# Substitutions in an antibody Fv against 2-C-methyl-D-erythritol 2,4-cyclodiphosphate synthase

The target was 2-C-methyl-D-erythritol 2,4-cyclodiphosphate synthase from Bacillota.

Target sequence: MEKYRIGFSVDIHQLSEGNGIYVGGIYIPCNKKSVAHSDGDCLLHAIAESILGALALGDLGKFFPPSDESIKGIASSKIAEFAVSKMFEQNYKINNIDCSIVLESPKLAKYMDEIKTNIAKLLFTDITNVSIKAGTNEKIGELGQGKAIQCFSTVMLVSDNK

Starting Fv, with heavy (HC) and light (LC) chains each numbered sequentially: VH: QVQLVESGGVVVQPGGSLRLSCAASGFTFSSYYMHWVRQAPGKGLEWVSLIGFTNYNTHYSDSVKGRFTISRDNSKNSLYLQMNSLRTEDTALYYCAKEPSPTSAGIAFDAWGQGTLVTVSS VL: QSVLTQPPSASGTPGQRVTISCSGSSASFRFRSVNWYQHLPGTAPKLLIYSNDKRPSGVPDRFSGSKSGTSASLAISGLQSEDEADYYCAAARMFEGLVFGGGTKLTVL

Modelled complex:
């Protein structure tokens, strides 16, 4: 019989002046950059952590501690690959995933199809199983002042009993 | 009719640079991921690089990272590969290839060009 | 690192059925879609099979694909002299495009 697991994660990254940000493996030119030890892809981090959470393996800090000099500058795609490999090792696959992005600027609308396509490729799943939404924080707080990007990921995994 | 036509392959010395072009027609170029694939003499197919809908979504094989840059000009329906610091092992027939529309998790190449030959020798 | 292993050669006589195997070394192979390409010397590669077992329009139904666990197969029934070509399997890598098998040279005797 099929088994299901659910995972959830919230990640937030500080933004400062710069030339662009990564979202879902897409570099988006803008006057901001993410302040991070990695390439700062908040969406990929949230996705990776939600998968680890669904597997009850803990959070990213367990596997990619900020204090570990050997992983300084690691690409967020490698962090996501790690989580996906753990999912496959436990014989799970993506049932569906739903993500929300809180970002004041830049607008993500023209990048959204490409972001969804990249996430579907990353997760080895059909694009119809990937939902990604973006909005602002209505000018409220540090998020609403454009000083941060916040990403939410909810994932359902389904067992592949082969 | 989907067509992809590569050009720019020539003989070049090691350490040199070369830019390949691929002219696309018969489809909405800006809506498709594009790839470069190569075949060295006597060898099999090797994936080289991909580009998404924009110049800001690029990926490379480990053998070319840092030396090759893929780009596209959607207004000219053209794909490019800038090759720097060329090595003899980069000698190959270079194909451009098109993905179909995004669907399931697989990547397929439903259209290919005829290739352009790059020879890196002294 | 994914490696796709194919036999370097295969052969058959006209009318026979020939299979070409493709095996993956990574745990994720069973979740990857496998594609097959025909490559005739002097021409562009041609997509024969996508999503493990589906044929694009214009590919004869004597070409078929299958996949089970760590292995995929291309079968060619009713072998014809024009089927003499190189055949490649391919599967997606995470974020990094495709991995091709080493290719199988099919000889029609």
């Amino acid at each position: 019989m099929e088994k299901y697991r659910i995972g959830f994660s919230v990640d937030i990254h500080q933004l400062s002046e710069g030339n662009g940000i990564y979202v879902g493996g897409i570099y988006i030119p803008c006057n901001k950059k993410s302040v991070a030890h990695s390439d700062g892809d908040c969406l990929l981090h949230a996705i990776a952590e939600s998968i680890l959470g669904a597997l009850a393996l803990g959070d990213l800090g367990k596997f990619f501690p900020p204090s570990d000099e050997s992983i300084k500058g690691i690409a967020s795609s490698k962090i996501a690959e790690f989580a996906v490999s753990k999912m496959f090792e436990q014989n799970y696959k993506i049932n569906n995933i739903d993500c929300s992005i809180v970002l004041e600027s830049p607008k993500l609308a023209k990048y959204m199809d490409e972001i969804k396509t990249n996430i579907a490729k990353l997760l080895f799943t059909d694009i119809t199983n990937v939902s990604i939404k973006a909005g602002t924080n209505e000018k409220i707080g540090e998020l609403g002042q454009g000083k941060a990007i916040q990403c939410f990921s909810t994932v359902m995994l389904v067992s592949d009993n082969k | 009719q989907v067509q992809l036509v590569e050009s720019g392959g020539v003989v070049v010395q090691p350490g040199g640079s070369l830019r390949l072009s691929c002219a696309a027609s018969g489809f909405t170029f800006s809506s498709y991921y594009m790839h470069w694939v190569r075949q060295a003499p006597g060898k099999g197919l090797e994936w080289v690089s991909l580009i998404g809908f924009t110049n800001y979504n690029t990926h490379y094989s480990d053998s070319v990272k840092g030396r090759f840059t893929i780009s596209r000009d959607n207004s000219k329906n053209s794909l490019y590969l800038q090759m720097n610091s060329l090595r003899t092992e980069d000698t190959a027939l270079y194909y451009c290839a098109k993905e179909p529309s995004p669907t399931s998790a697989g990547i397929a190449f439903d259209a290919w060009g005829q290739g352009t030959l790059v020879t890196v020798s002294s | 690192q994914s490696v796709l292993t194919q036999p370097p050669s295969a052969s058959g006589t006209p009318g026979q059925r020939v299979t070409i195997s493709c095996s993956g070394s990574s745990a994720s192979f069973r979740f990857r879609s496998v594609n097959w390409y025909q490559h005739l010397p002097g021409t562009a590669p041609k997509l024969l099979i996508y999503s493990n077992d589906k044929r694009p329009s214009g590919v004869p139904d004597r070409f078929s694909g299958s996949k089970s666990g760590t292995s995929a197969s291309l079968a060619i029934s009713g072998l014809q002299s024009e089927d003499e070509a190189d055949y490649y399997c391919a599967a997606a890598r995470m974020f990094e495009g495709l991995v091709f098998g080493g290719g199988t040279k099919l000889t029609v005797l």

All structures and effects on binding described here were predicted by a model, not measured at the bench.

## LC F to S at position 95

The first variant shortened LC F95, a CDR-L3 residue that rested against target S77 and L122, to serine. Predicted affinity fell sharply relative to the starting design.

The model could no longer place the Fv reliably, so there were no new contacts to interpret. A small polar side chain probably could not replace the hydrophobic bulk of the ring. The starting design remained the incumbent.

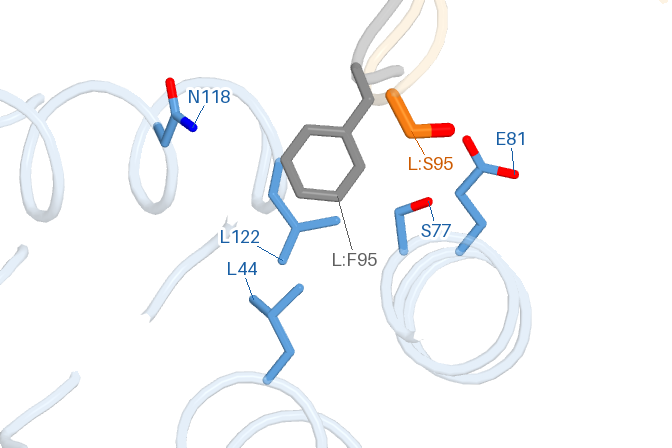
LC F to S at position 95, laid onto the starting pose, with the old side chain gray, the new one orange and target L44, S77, E81, N118 and L122 blue. Only one of the repeated predictions is pictured each time, with dashes for its possible hydrogen bonds; the text goes by what most predictions agree on, which may be fewer bonds.

## LC R to V at position 32

In CDR-L1, LC R32 lay against target F124 and was replaced by valine. According to the model, this substitution probably raised affinity, and the variant became the incumbent.

Valine kept the same partner, so no new contact explained the gain. A compact hydrophobic group may simply have suited the phenyl ring better than a long, flexible, charged one.

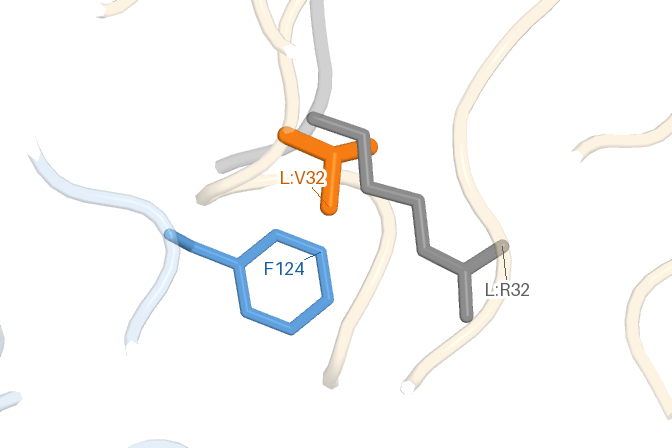
LC R to V at position 32, beside target F124.

## LC A to Q at position 92

LC A92 in CDR-L3 only grazed target F124. With glutamine in its place, computed binding went up against the incumbent, and the substitution was carried forward.

LC Q92 settled against target F124 and hydrogen-bonded to the backbone of target K121, while LC E96 lost its salt bridge to target K78. Glutamine's length and terminal amide apparently supplied enough packing and polar contact to outweigh that loss.

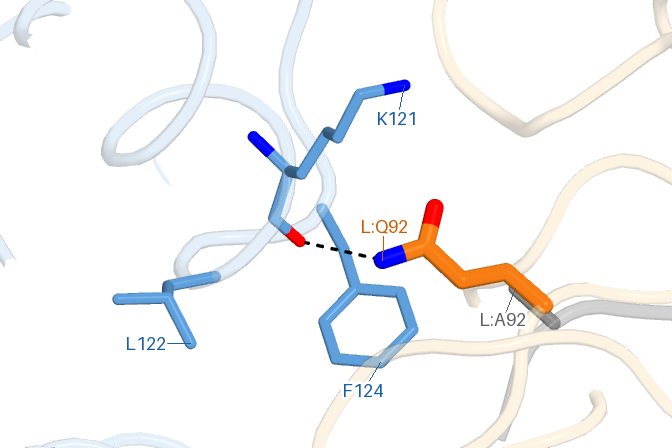
LC A to Q at position 92, with target K121, L122 and F124.

## HC G to N at position 52

Asparagine replaced HC G52, a CDR-H2 residue in marginal contact with target E114. Predicted affinity was compromised, and glycine stayed.

HC N52 hydrogen-bonded to target E114, while HC N57 stopped packing against that glutamate and bonded to the backbone of target Y27. The added hydrogen bonds did not account for a decline, though fitting a side chain here may have strained the loop.

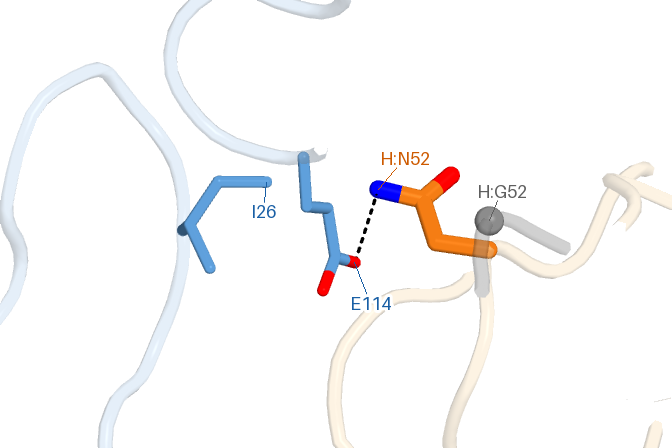
HC G to N at position 52, near target I26 and E114.

## LC S to I at position 28

LC S28 in CDR-L1 sat against target F88. After its substitution by isoleucine, modelled affinity held at about the incumbent's level, and the variant was not adopted.

Isoleucine reached both F88 and F124 on the target. Elsewhere, HC T103 met target I127 and HC A105 met target D126, while HC N57 lost its packing against target E114. The site evidently had room for a larger hydrophobic group, but the extra contact brought no clear benefit.

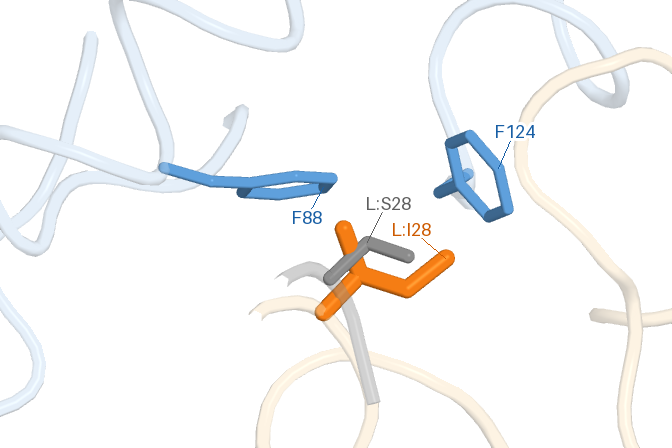
LC S to I at position 28, with target F88 and F124.

## LC F to K at position 95

This variant put lysine in place of LC F95, whose ring lay against target E81 in the incumbent. The model indicated that the substitution probably lowered affinity a great deal, so phenylalanine was retained.

Despite the opposite charges, lysine merely brushed target E81 and formed no salt bridge. LC M94 also lost contact with that residue, and HC N57 no longer packed against target E114. As with serine, the likely problem was the loss of a large hydrophobic group, perhaps compounded here by repulsion from nearby target K78.

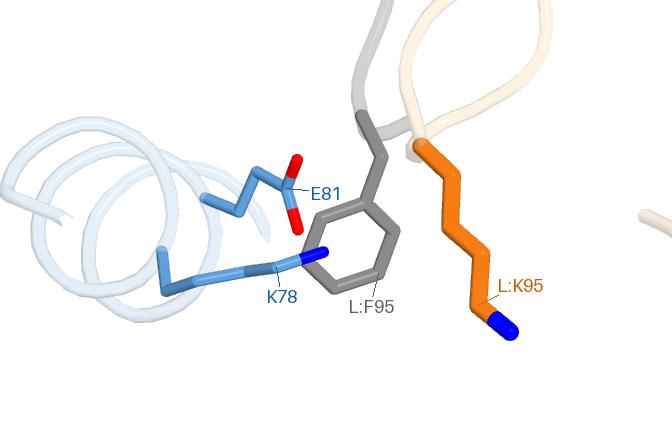
LC F to K at position 95, near target K78 and E81.

## HC Y to G at position 56 and LC S to I at position 28

HC Y56 in CDR-H2, which leaned on target Y27 and P29, became glycine, while LC S28, next to target F88, became isoleucine. Predicted binding went up against the incumbent, and both substitutions were carried forward.

HC G56 made a backbone-to-backbone hydrogen bond with target Y27, as the tyrosine had in the starting design, and LC I28 again spanned target F88 and F124. HC T54 now engaged target E114 through packing and hydrogen bonds, including one from its backbone, while HC Y33 and HC N57 let go of that glutamate. Since isoleucine alone had been neutral, glycine probably drove the gain by letting CDR-H2 reseat, although cooperation between the two could not be excluded.

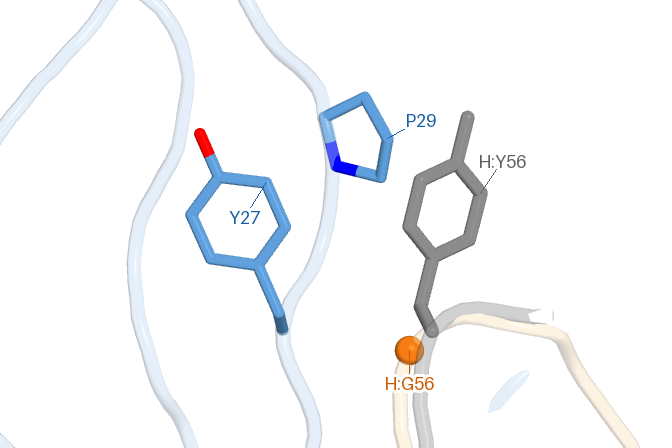
HC Y to G at position 56, with target Y27 and P29.

## HC Y to L at position 33 and HC T to M at position 54

Leucine replaced HC Y33 in CDR-H1, which lay along target T117 and K121, and methionine replaced HC T54 in CDR-H2, which held target E114. The pair compromised computed affinity and was dropped.

HC L33 touched only target K121, and HC M54 left target E114 for Y111. The hydrogen bonds from HC G56 to target Y27 and from HC N57 to target N118 disappeared, as did the contact between LC M94 and target E81. New CDR-H3 contacts with target K121 and D126 did not compensate. Methionine lacks threonine's hydroxyl, so disruption of the CDR-H2 network was a plausible cause, but neither substitution was tested alone.

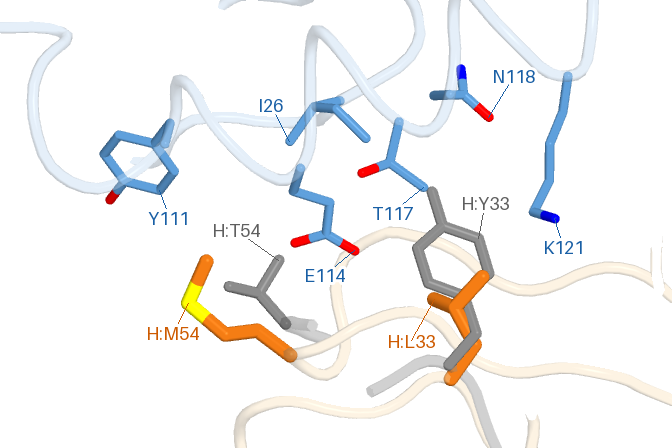
HC Y to L at position 33 and HC T to M at position 54, with target I26, Y111, E114, T117, N118 and K121.

## HC G to A at position 56

HC G56, bonded through its backbone to that of target Y27, was changed to alanine. Predicted affinity decreased relative to the incumbent, which kept its glycine.

Alanine made only glancing contact with target Y27. HC T54 lost its packing and backbone hydrogen bond to target E114, and HC N57 switched its hydrogen bond from target N118 to E114. Even a methyl group seemed to unsettle the loop, perhaps because its fit required a backbone conformation most accessible to glycine.

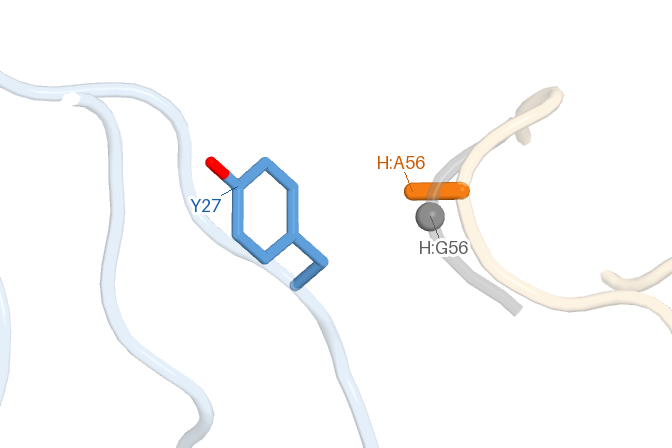
HC G to A at position 56, beside target Y27.

## LC Q to Y at position 92

Tyrosine was tried in place of LC Q92, which contacted target F124 and hydrogen-bonded to the backbone of target K121. By the model's estimate, this probably reduced affinity, and glutamine stayed.

The ring lay against both target residues but made no hydrogen bond, and LC E96 lost contact with target L122. With glutamine preferred over both alanine and tyrosine, a well-placed amide appeared to matter more here than bulk.

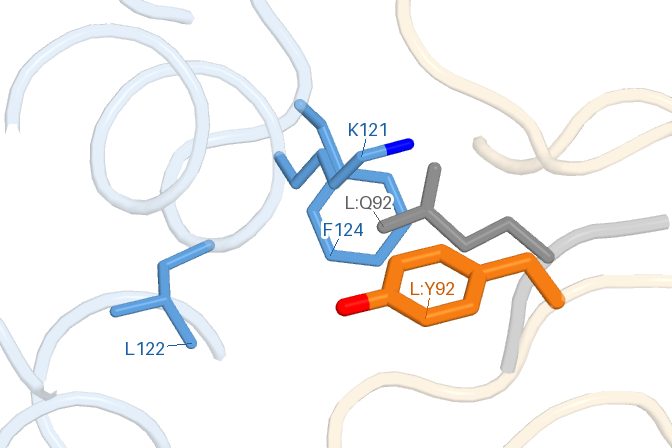
LC Q to Y at position 92, with target K121, L122 and F124.

## HC G to S at position 56

Serine was next substituted for HC G56, the backbone partner of target Y27. Modelled binding went down against the incumbent, and the variant was set aside.

Serine touched target Y27 and hydrogen-bonded to its backbone, but the bond between the two backbones was gone. HC T54 lost its whole grip on target E114, although HC N57 gained a hydrogen bond there. Tyrosine, alanine and serine all went with poorer engagement of HC T54, suggesting that a side chain at HC position 56 carried a cost elsewhere in the loop.

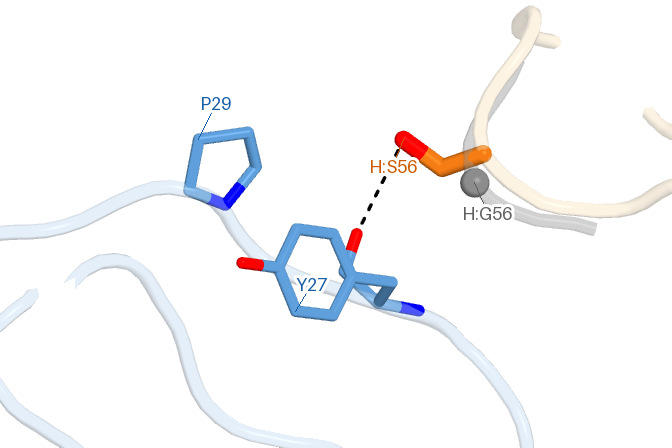
HC G to S at position 56, with target Y27 and P29.

## LC E to I at position 96

LC E96 in CDR-L3, which rested on target L122, became isoleucine. Predicted affinity was essentially unaltered, and the incumbent stood.

Isoleucine contacted target K121 as well as L122, and HC N57 regained packing and a hydrogen bond with target E114. These additions made no evident difference, and the glutamate's charge appeared dispensable.

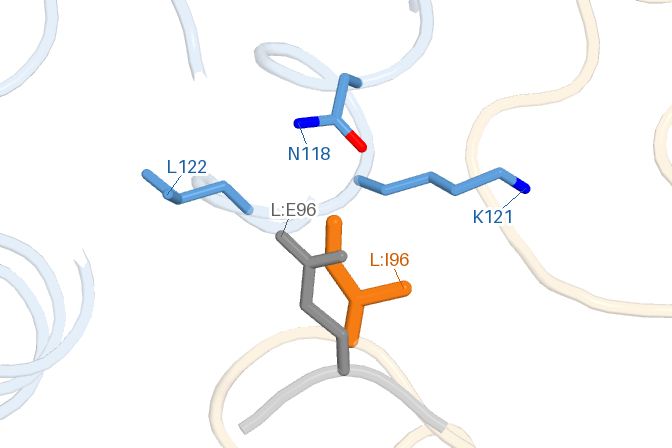
LC E to I at position 96, near target N118, K121 and L122.

## LC E to D at position 96

The same LC E96, against target L122, was then shortened to aspartate. Computed affinity was maintained at roughly the incumbent's level, so glutamate was kept.

Aspartate had no persistent contact with the target. Since neither adding nor removing contacts mattered much, this position probably contributed little to the interface.

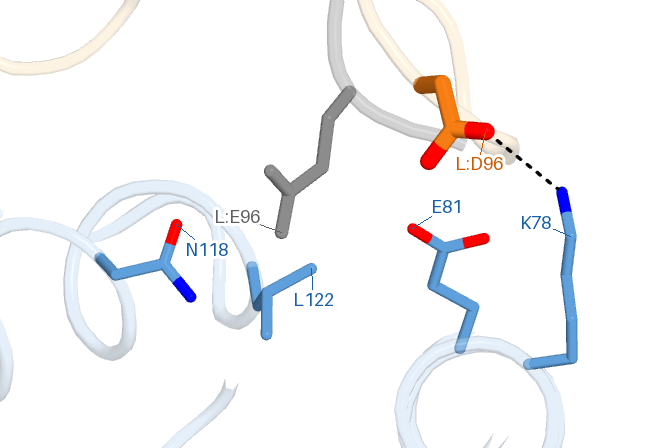
LC E to D at position 96, with target K78, E81, N118 and L122.

## LC F to I at position 95

Isoleucine replaced LC F95, which still lay against target E81. The model suggested that affinity probably did not change appreciably, and the incumbent was retained.

Isoleucine only skimmed target K78 and E81, so direct contacts did not explain why it was tolerated when serine and lysine were not. A sizeable hydrophobic side chain, aromatic or otherwise, may have helped hold CDR-L3 in shape.

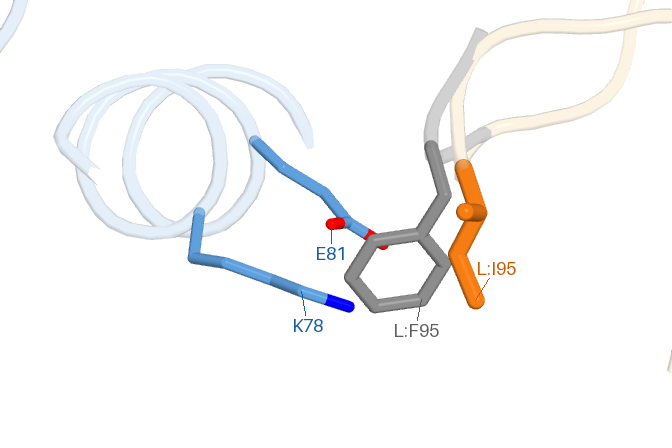
LC F to I at position 95, near target K78 and E81.

## HC S to L at position 104 and LC F to L at position 31

Leucines replaced both HC S104 in CDR-H3, which just reached target D126, and LC F31 in CDR-L1, which lay across target F88 and N91. Predicted binding went down against the incumbent, and neither substitution was kept.

HC L104 found no stable partner, LC L31 held target F88 but lost N91, and HC N57 lost its hydrogen bond to target N118. Either the missing ring or a leucine left without a partner could have been responsible, and this variant did not separate them.

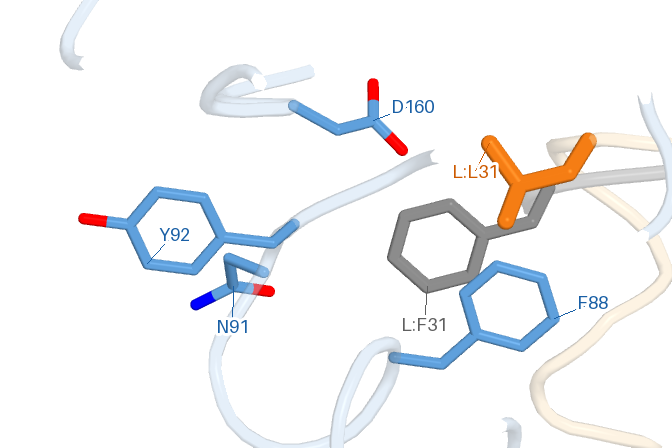
LC F to L at position 31, with target F88, N91, Y92 and D160.

## The final design

The best design carried HC Y to G at position 56, LC S to I at position 28, LC R to V at position 32 and LC A to Q at position 92. Its predicted binding was far better than that of the starting Fv, and its interface was modelled with confidence.

Final sequence: VH: QVQLVESGGVVVQPGGSLRLSCAASGFTFSSYYMHWVRQAPGKGLEWVSLIGFTNGNTHYSDSVKGRFTISRDNSKNSLYLQMNSLRTEDTALYYCAKEPSPTSAGIAFDAWGQGTLVTVSS VL: QSVLTQPPSASGTPGQRVTISCSGSSAIFRFVSVNWYQHLPGTAPKLLIYSNDKRPSGVPDRFSGSKSGTSASLAISGLQSEDEADYYCAAQRMFEGLVFGGGTKLTVL

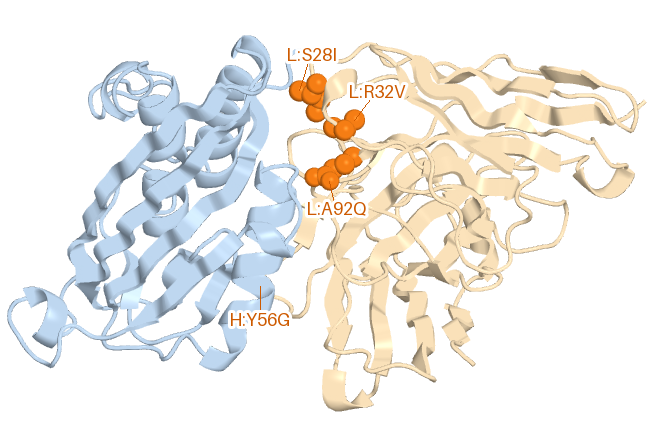
The whole final complex, with the target pale blue, the Fv pale orange and the side chains that differ from the start as orange spheres.

## What the predictions favored

On the light chain, the predictions favored nonpolar cover for target F88 and F124. LC V32 was preferred to arginine and sat in this patch with LC F31, LC M94 and LC I28, the last neutral on its own. LC position 92 did best with glutamine, which could both touch target F124 and hydrogen-bond to the backbone of target K121. LC position 95 called for a large hydrophobic residue, phenylalanine or isoleucine, whereas LC position 96 was permissive.

On the heavy chain, they favored glycine at positions 52 and 56, in a loop that bonded HC G56 to the backbone of target Y27, HC F53 and T54 to target E114, and HC N57 to target N118. Further along that target helix, HC Y33 covered T117 and K121, and HC E99, never varied, formed a salt bridge with the lysine.

The model disfavored serine or lysine at LC position 95 most strongly. It also penalized the side chains tried at the two CDR-H2 glycines, tyrosine in place of LC Q92, and the paired replacements of HC Y33 with HC T54 and of HC S104 with LC F31. Extra contacts alone were a poor guide to predicted affinity, particularly when they came at the expense of existing backbone hydrogen bonds.